# Nanobody variants against the Paramecium cyclin-dependent kinases regulatory subunit

A phenylalanine on a loop of the target, the cyclin-dependent kinases regulatory subunit from Paramecium, meets side chains from all three CDRs of the starting nanobody. The site continues across neighboring strands and onto a helix. Every structure and binding effect described here is computed rather than measured.

Target sequence: MEQNLDEKMYAIDQKQKDKFPLTNQISQDFEDDTHIYRIIRLGRESVRLMQEFKWEKKLLKEEEWRRLRVYQRRGWLHYAIFEKEPYVLLFKRKITKNKRS

Starting nanobody: QVQLQESGGGLVQPGGSLRLSCAASGFTSNVFLMSWVRQAPGEGREWVSYILIVTFLWYYADSVKGRFTIARDNVKNTLYLLMDSLKSDDTAVYYCARHRPGAEKLPSDSAIDVWGQGTQVTVSS

Co-folded model of the target and the binder:
Amino acid sequence: MEQNLDEKMYAIDQKQKDKFPLTNQISQDFEDDTHIYRIIRLGRESVRLMQEFKWEKKLLKEEEWRRLRVYQRRGWLHYAIFEKEPYVLLFKRKITKNKRS
Amino acid sequence: QVQLQESGGGLVQPGGSLRLSCAASGFTSNVFLMSWVRQAPGEGREWVSYILIVTFLWYYADSVKGRFTIARDNVKNTLYLLMDSLKSDDTAVYYCARHRPGAEKLPSDSAIDVWGQGTQVTVSS
């Protein structure tokens, strides 16, 4: 089998990953039954700050990720470290009670 | 319930190409992270590539960089692994996997909530 990519397919170009974005990029929120999740890819200035503070392998408290210029409502928990992508922050917050299933 | 079905494996000569497909059924837009994982006989699992869907960030193991490409067809809800310049060391069963979003380690076996059944890739002359 020697087929090239079909023109209808959407391939993701690996090379576009080599640089940090200029500003922080916030994903659309997504959820499971218990939590809402959000992913923030740090921009160049936030990466510089994270490197200065040496926080690449640390779960950050709210005051800490605010020092990285991550601006979002309170209540988001930085809950996981993405070992191969330390400048991608994984956030969650609980779904409050009867508002949603 | 979510099911993942791989296809496209086979026997190929070194330097050849294959396209693996992973068709997903029973779920829609709540996909967080999808992976290709391979396992050769007598060896542990190796994370070949993954894509973090909501951010279009992807990863390739050093052993496959420049030769493999992960791709997604949103219309067909299908994940692909395009493999070029295949080597004998690429011989393995290749699995498609979906990760749940709340896991505290990524990637990890414990984060996977759905595995495919695997497709065999054999590279030999």
């Amino acid at each position: 089998m020697e087929q090239n990519l079909d023109e209808k397919m959407y391939a993701i170009d690996q090379k576009q990953k080599d640089k940090f974005p200029l500003t922080n990029q916030i994903s659309q929120d997504f959820e499971d039954d218990t939590h809402i999740y959000r992913i923030i890819r740090l921009g160049r200035e936030s990466v510089r700050l994270m490197q200065e503070f040496k926080w690449e392998k640390k779960l950050l408290k709210e005051e800490e990720w605010r020092r990285l210029r991550v601006y979002q409502r309170r209540g988001w928990l930085h809950y996981a470290i993405f070992e191969k992508e330390p400048y991608v922050l994984l956030f969650k917050r609980k779904i409050t009670k009867n508002k949603r299933s | 319930q979510v099911q993942l079905q791989e296809s496209g494996g086979g026997l190929v000569q070194p330097g050849g190409s294959l396209r693996l497909s992973c068709a997903a059924s029973g779920f829609t837009s709540n996909v967080f992270l999808m992976s290709w994982v391979r396992q050769a006989p007598g060896e542990g699992r190796e994370w070949v590539s993954y894509i973090l869907i909501v951010t279009f960030l992807w990863y390739y193991a050093d052993s496959v960089k420049g030769r493999f490409t992960i791709a997604r067809d949103n219309v067909k809800n299908t994940l692909y692994l395009l493999m070029d310049s295949l080597k004998s060391d690429d011989t393995a069963v290749y699995y498609c996997a979906r990760h749940r979003p709340g896991a505290e380690k990524l990637p990890s076996d414990s984060a996977i909530d759905v595995w495919g059944q695997g497709t065999q890739v054999t590279v030999s002359s």

Numbering is sequential along each chain and follows no antibody scheme.

## Round 1: I51M

The model says I51M leaves the interface about as strong as in the starting design. Neither isoleucine nor methionine at this CDR2 position keeps a steady hold on the target. Binder Leu82 picks up a contact with target Met9 to no evident benefit, and the start remains the running best.

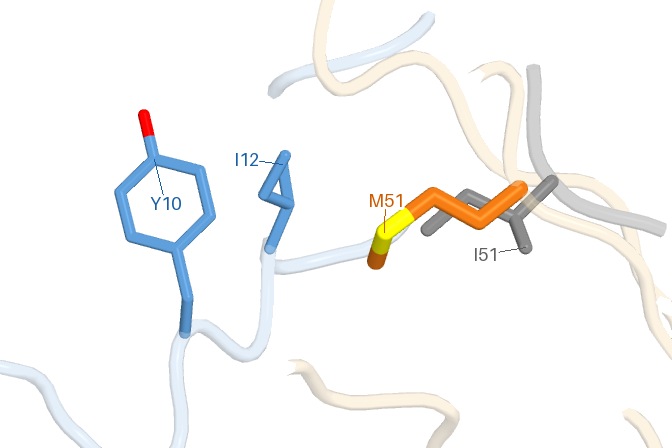
I51M, with the old side chain in gray, the new one in orange, and target Tyr10 and Ile12 in blue. Here and below, any dashes link polar atoms that lie close in one sampled model; a bond that most other predictions lack is treated as absent in the text.

## Round 2: P101F

Within the binder, P101F increases predicted affinity. In CDR3, proline rests against target Phe30 and Tyr37 and makes a backbone hydrogen bond to target Tyr79. Phenylalanine gives up that bond but keeps both aromatic partners, probably offering them more nonpolar surface. Binder Leu52 also reaches target Val88, and binder Thr55 shifts from target Ile39 to Arg41. P101F is carried forward.

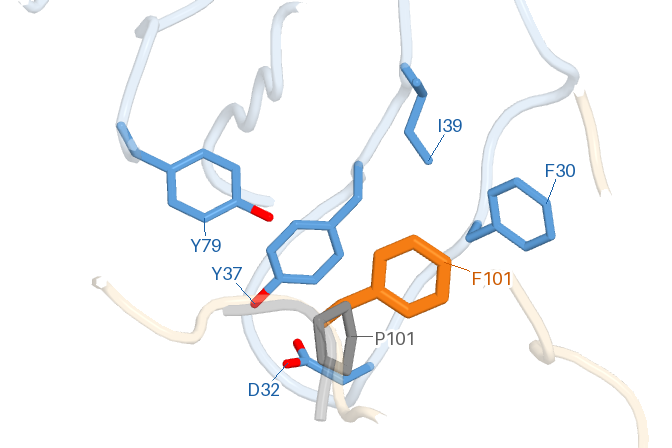
P101F with target Phe30, Tyr37 and Tyr79.

## Round 3: L33T

Against the running best, the L33T variant loses on predicted affinity. Leu33 in CDR1 lies against Phe82, the target's loop phenylalanine, whereas the shorter, more polar threonine only grazes it. Binder Tyr50 also loses its packing and hydrogen bond with target Glu85, and binder Leu106 leaves target Leu90, suggesting that the surrounding patch loosens.

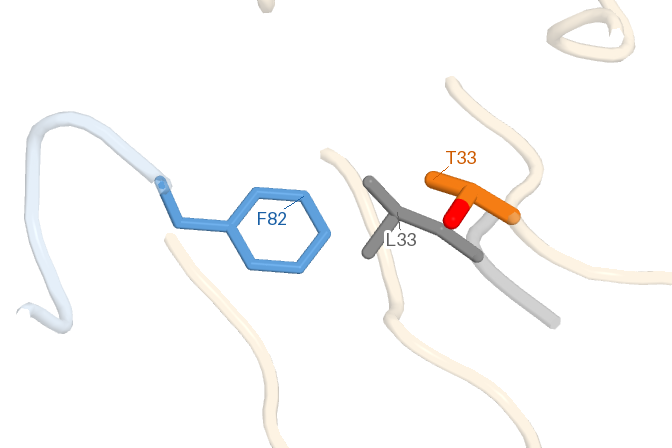
L33T with target Phe82.

## Round 4: G102N

G102N pushes predicted binding downward. Gly102 in CDR3 makes a backbone hydrogen bond to target Tyr79. Asparagine instead bonds to target Asp32 and leans on target Tyr37, while binder Phe101 takes over the bond to Tyr79. Binder Tyr50 parts from target Glu85, a loss that may outweigh the new contacts.

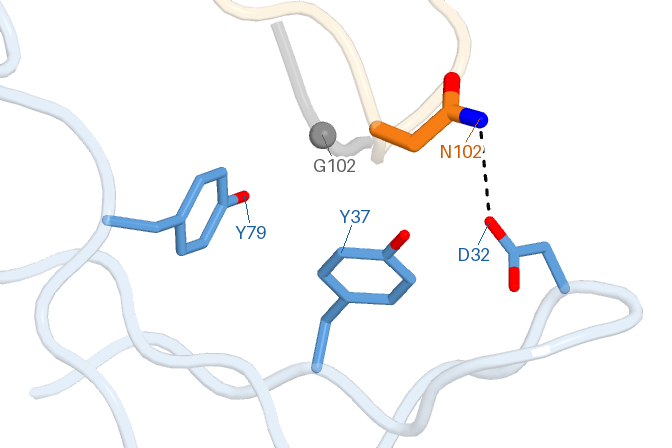
G102N with target Asp32, Tyr37 and Tyr79.

## Round 5: W58K

Variant W58K behaves as a compromised binder in the model. Trp58 in CDR2 covers target Ile12, Asp13 and Gln16 and hydrogen bonds to the backbone of Asp13. Lysine touches only the aspartate, forming a salt bridge. In this background, the charge pair apparently does not make up for the broad ring.

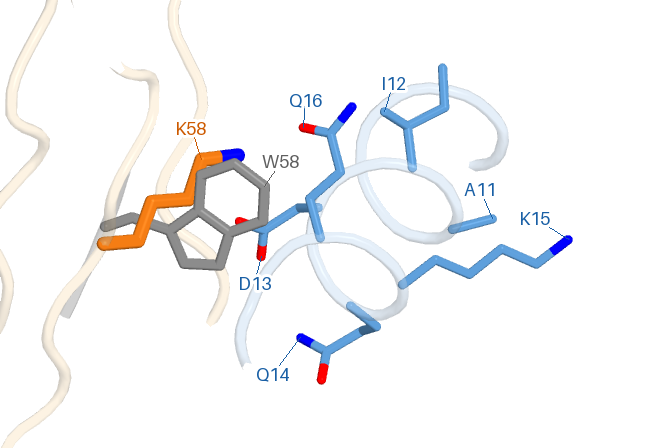
W58K with target Ile12, Asp13 and Gln16.

## Round 6: L57N

The model says L57N weakens the interface. Leu57 in CDR2 sits against target Arg41 and Glu85. Asparagine keeps the arginine contact and trades packing on the glutamate for a hydrogen bond. Charged side chains have nonpolar stems, and leucine may suit these better than an amide that must shed water to bind.

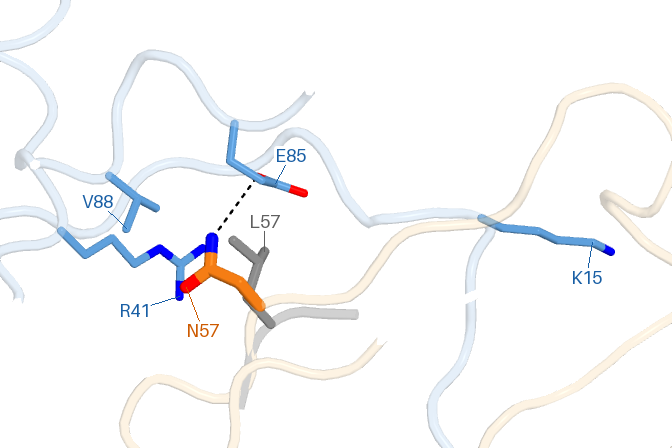
L57N with target Arg41, Glu85 and Val88.

## Round 7: L57K

Within the binder, L57K sharply decreases predicted affinity. The model cannot place this variant reliably, so no contacts can be compared with those leucine makes to target Arg41 and Glu85. Repulsion between lysine and the arginine is possible, but remains conjecture.

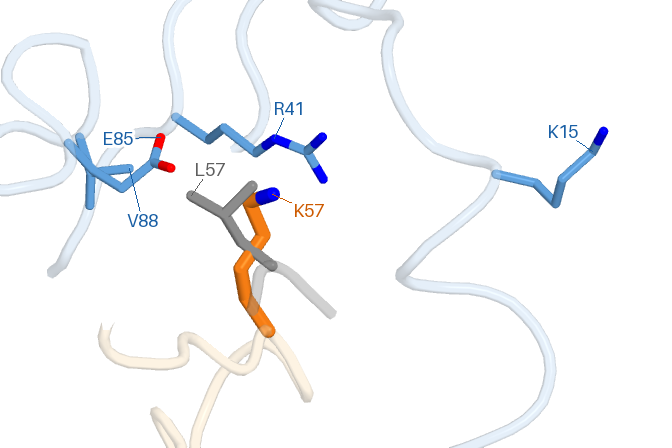
L57K with target Lys15, Arg41 and Glu85.

## Round 8: F101L

Against the running best, the F101L variant roughly ties on predicted affinity. Leucine reaches target Phe30 and Tyr37 just as phenylalanine does, although binder Gly102 loses its bond to target Tyr79. The position seems to need hydrophobic bulk beyond proline's, with a ring being optional. The binder keeps Phe101.

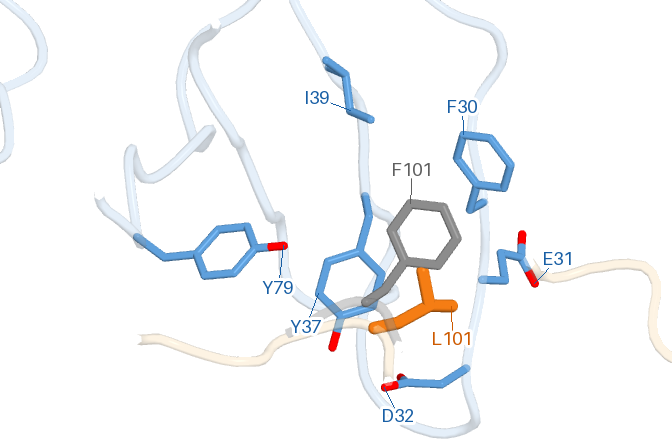
F101L with target Phe30, Tyr37 and Tyr79.

## Round 9: T55F

T55F pushes predicted binding upward. Thr55 in CDR2 touches only target Arg41, through packing and a backbone hydrogen bond. Phenylalanine drops the bond but spreads across target Gln25, Ile26 and Ser27 in a loop and Ile39, Ile40 and Arg41 in a strand. The ring plausibly fills space that threonine leaves open. T55F joins P101F in the running best.

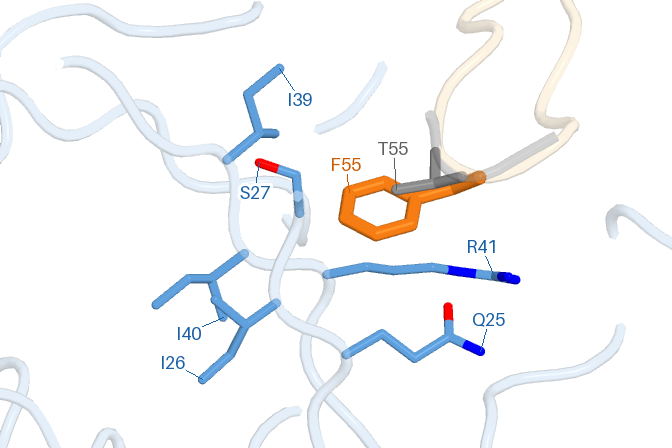
T55F with target Gln25, Ile26, Ser27, Ile39, Ile40 and Arg41.

## Round 10: F101L

Variant F101L, now alongside T55F, behaves in the model much like the running best. Either side chain lies against target Phe30 and Tyr37, and no other contacts change. This supports the reading that both aliphatic and aromatic bulk suit the patch. Binder Phe101 stays.

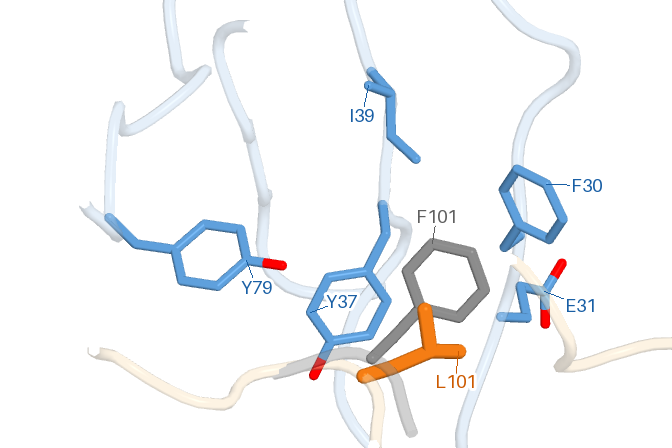
F101L with target Phe30, Tyr37 and Ile39.

## Round 11: F55M

The model says F55M weakens the interface. Methionine retains most of the ring's partners and restores the backbone bond to target Arg41, but misses target Ile26. Binder Leu52 also comes away from target Phe82 and Val88. A flexible chain may fill this space less snugly than a rigid ring.

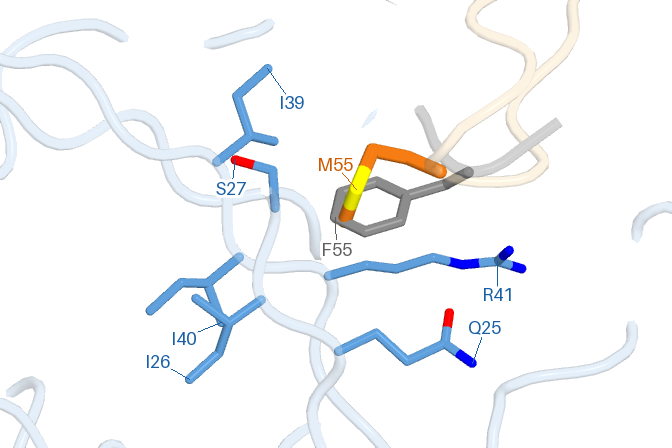
F55M with target Ile26, Ile39 and Arg41.

## Round 12: L52D

Within the binder, L52D greatly decreases predicted affinity. Leu52 in CDR2 nestles against target Phe82 and Val88, while aspartate finds no lasting partner. The hydrogen bond from binder Tyr50 to target Glu85 goes too. The likely cost is lost hydrophobic packing, compounded by a charge beside a nonpolar surface.

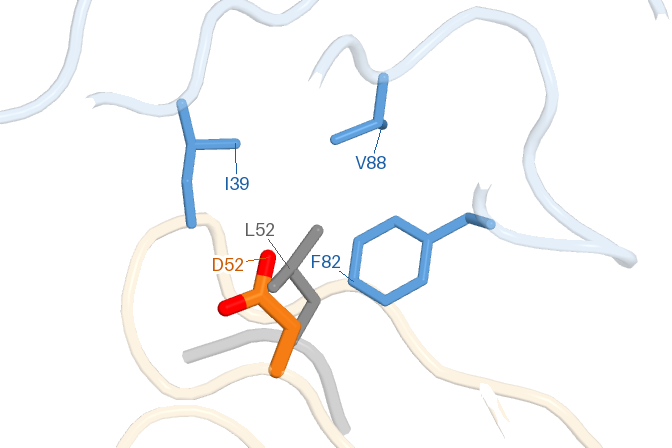
L52D with target Ile39, Phe82 and Val88.

## Round 13: L52F

Against the running best, the L52F variant loses heavily on predicted affinity. The ring meets target Ile39 instead of Phe82 and Val88. Binder Phe32, Val54 and Phe55 lose contact with target Ile39, Phe30 and Ile40, respectively. Being hydrophobic is apparently not enough here, and the larger side chain may crowd its neighbors.

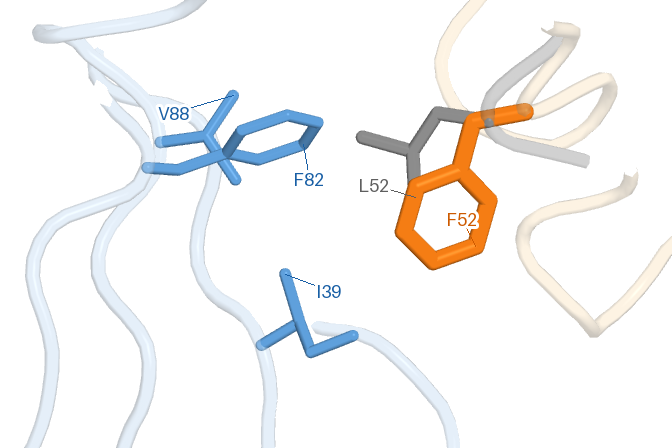
L52F with target Ile39, Phe82 and Val88.

## Round 14: V31T

V31T pushes predicted binding downward. Val31 in CDR1 only brushes target Phe30, and the similarly sized threonine engages it more fully, so the local contact does not explain the result. The cost may lie elsewhere: binder Leu52 leaves target Phe82 and Val88, and binder Val54 leaves target Phe30.

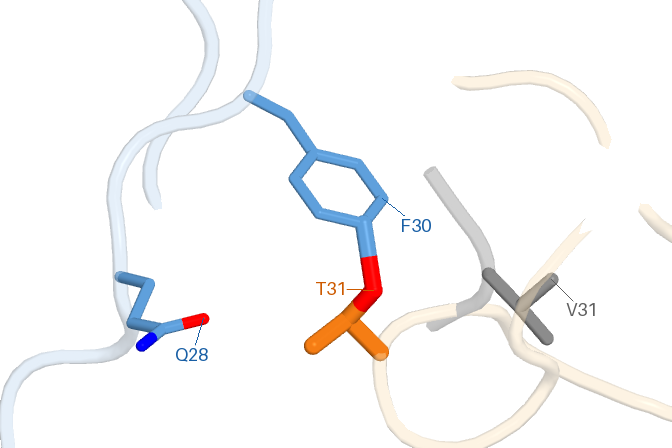
V31T with target Gln28 and Phe30, the old binder overlaid on the new pose.

## Round 15: G102N

Variant G102N again behaves as a compromised binder in the model. Asparagine rests on target Tyr37, this time without bonding to target Asp32, and the backbone bond to target Tyr79 passes from binder Gly102 to Phe101. As in round 4, binder Tyr50 separates from target Glu85. Glycine's small size may let both regions seat together.

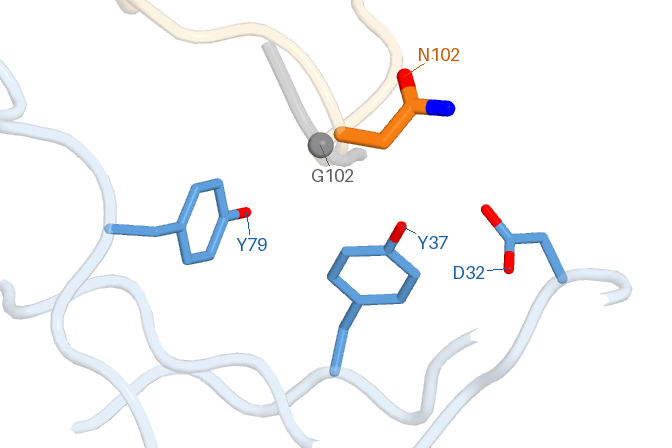
G102N with target Asp32, Tyr37 and Tyr79.

## Round 16: W58K

The model says W58K now strengthens the interface. Tryptophan here spans target Ile12, Asp13, Gln14, Gln16 and Lys17, with hydrogen bonds to Gln14 and Lys17. Lysine replaces all this with a salt bridge to target Asp13, and binder Leu52 loses touch with target Phe82.

The same substitution fares worse in round 5, and the two backgrounds differ only by T55F. Firmer anchoring by binder Phe55 may make the tryptophan dispensable, but the contacts do not explain the reversal. W58K is carried forward.

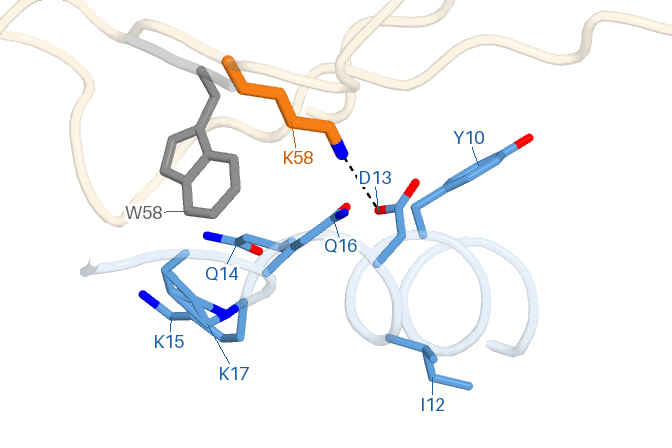
W58K with target Ile12, Asp13, Gln14, Gln16 and Lys17.

## Round 17: L33I

Within the binder, L33I decreases predicted affinity. Both isomers touch target Phe82, but with isoleucine, binder Tyr50 loses its hold on target Glu85. Threonine has the same effect in round 3. Both replacements branch close to the backbone, which suggests that leucine's shape matters.

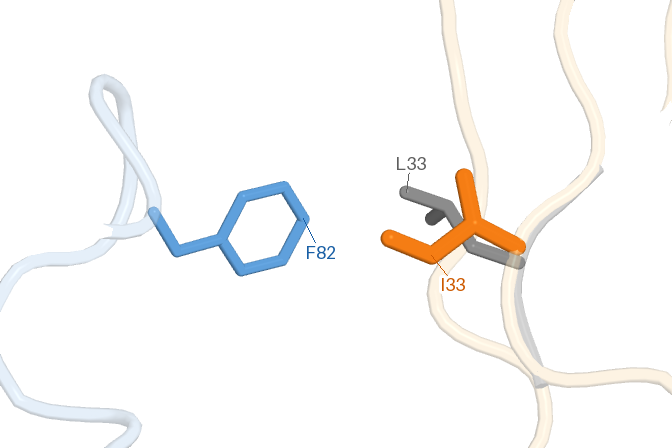
L33I with target Phe82.

## The overall best design

The best design is P101F+T55F+W58K. It is predicted to bind far better than the start, and its interface is modelled with confidence.

Final sequence: QVQLQESGGGLVQPGGSLRLSCAASGFTSNVFLMSWVRQAPGEGREWVSYILIVFFLKYYADSVKGRFTIARDNVKNTLYLLMDSLKSDDTAVYYCARHRFGAEKLPSDSAIDVWGQGTQVTVSS

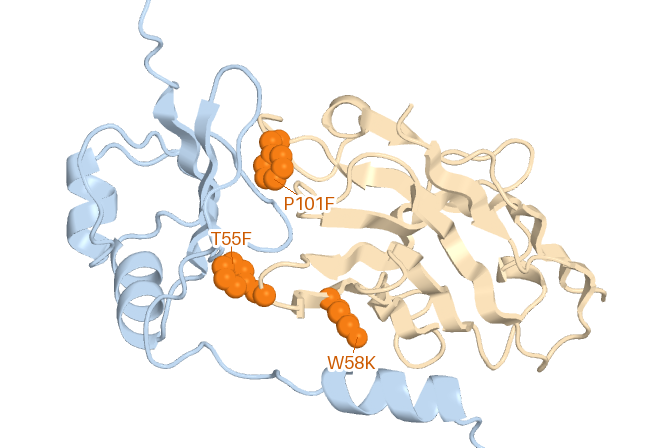
The final complex, with the target in pale blue, the binder in pale orange, and the P101F+T55F+W58K side chains as orange spheres.

## What this target wants from a binder

The predictions favor well-fitted hydrophobic side chains. Binder position 55 does best with phenylalanine, ahead of threonine or methionine, bridging the target's Gln25 to Ser27 loop and Ile39 to Arg41 strand. Binder position 101 takes phenylalanine or leucine against target Phe30 and Tyr37.

Around target Phe82, Glu85 and Val88, the predictions favor leucine at binder positions 33, 52 and 57. They also favor glycine at 102 and an intact hydrogen bond from binder Tyr50 to target Glu85, whose loss accompanies several poorer variants. Lysine at binder position 58, paired with target Asp13, is preferred only with Phe55 in the binder.

The substitutions most worth avoiding are L52D, L52F and L57K. Smaller predicted losses come with threonine or isoleucine at binder position 33, threonine at 31, and asparagine at 57 or 102, even where the asparagine brings a new hydrogen bond.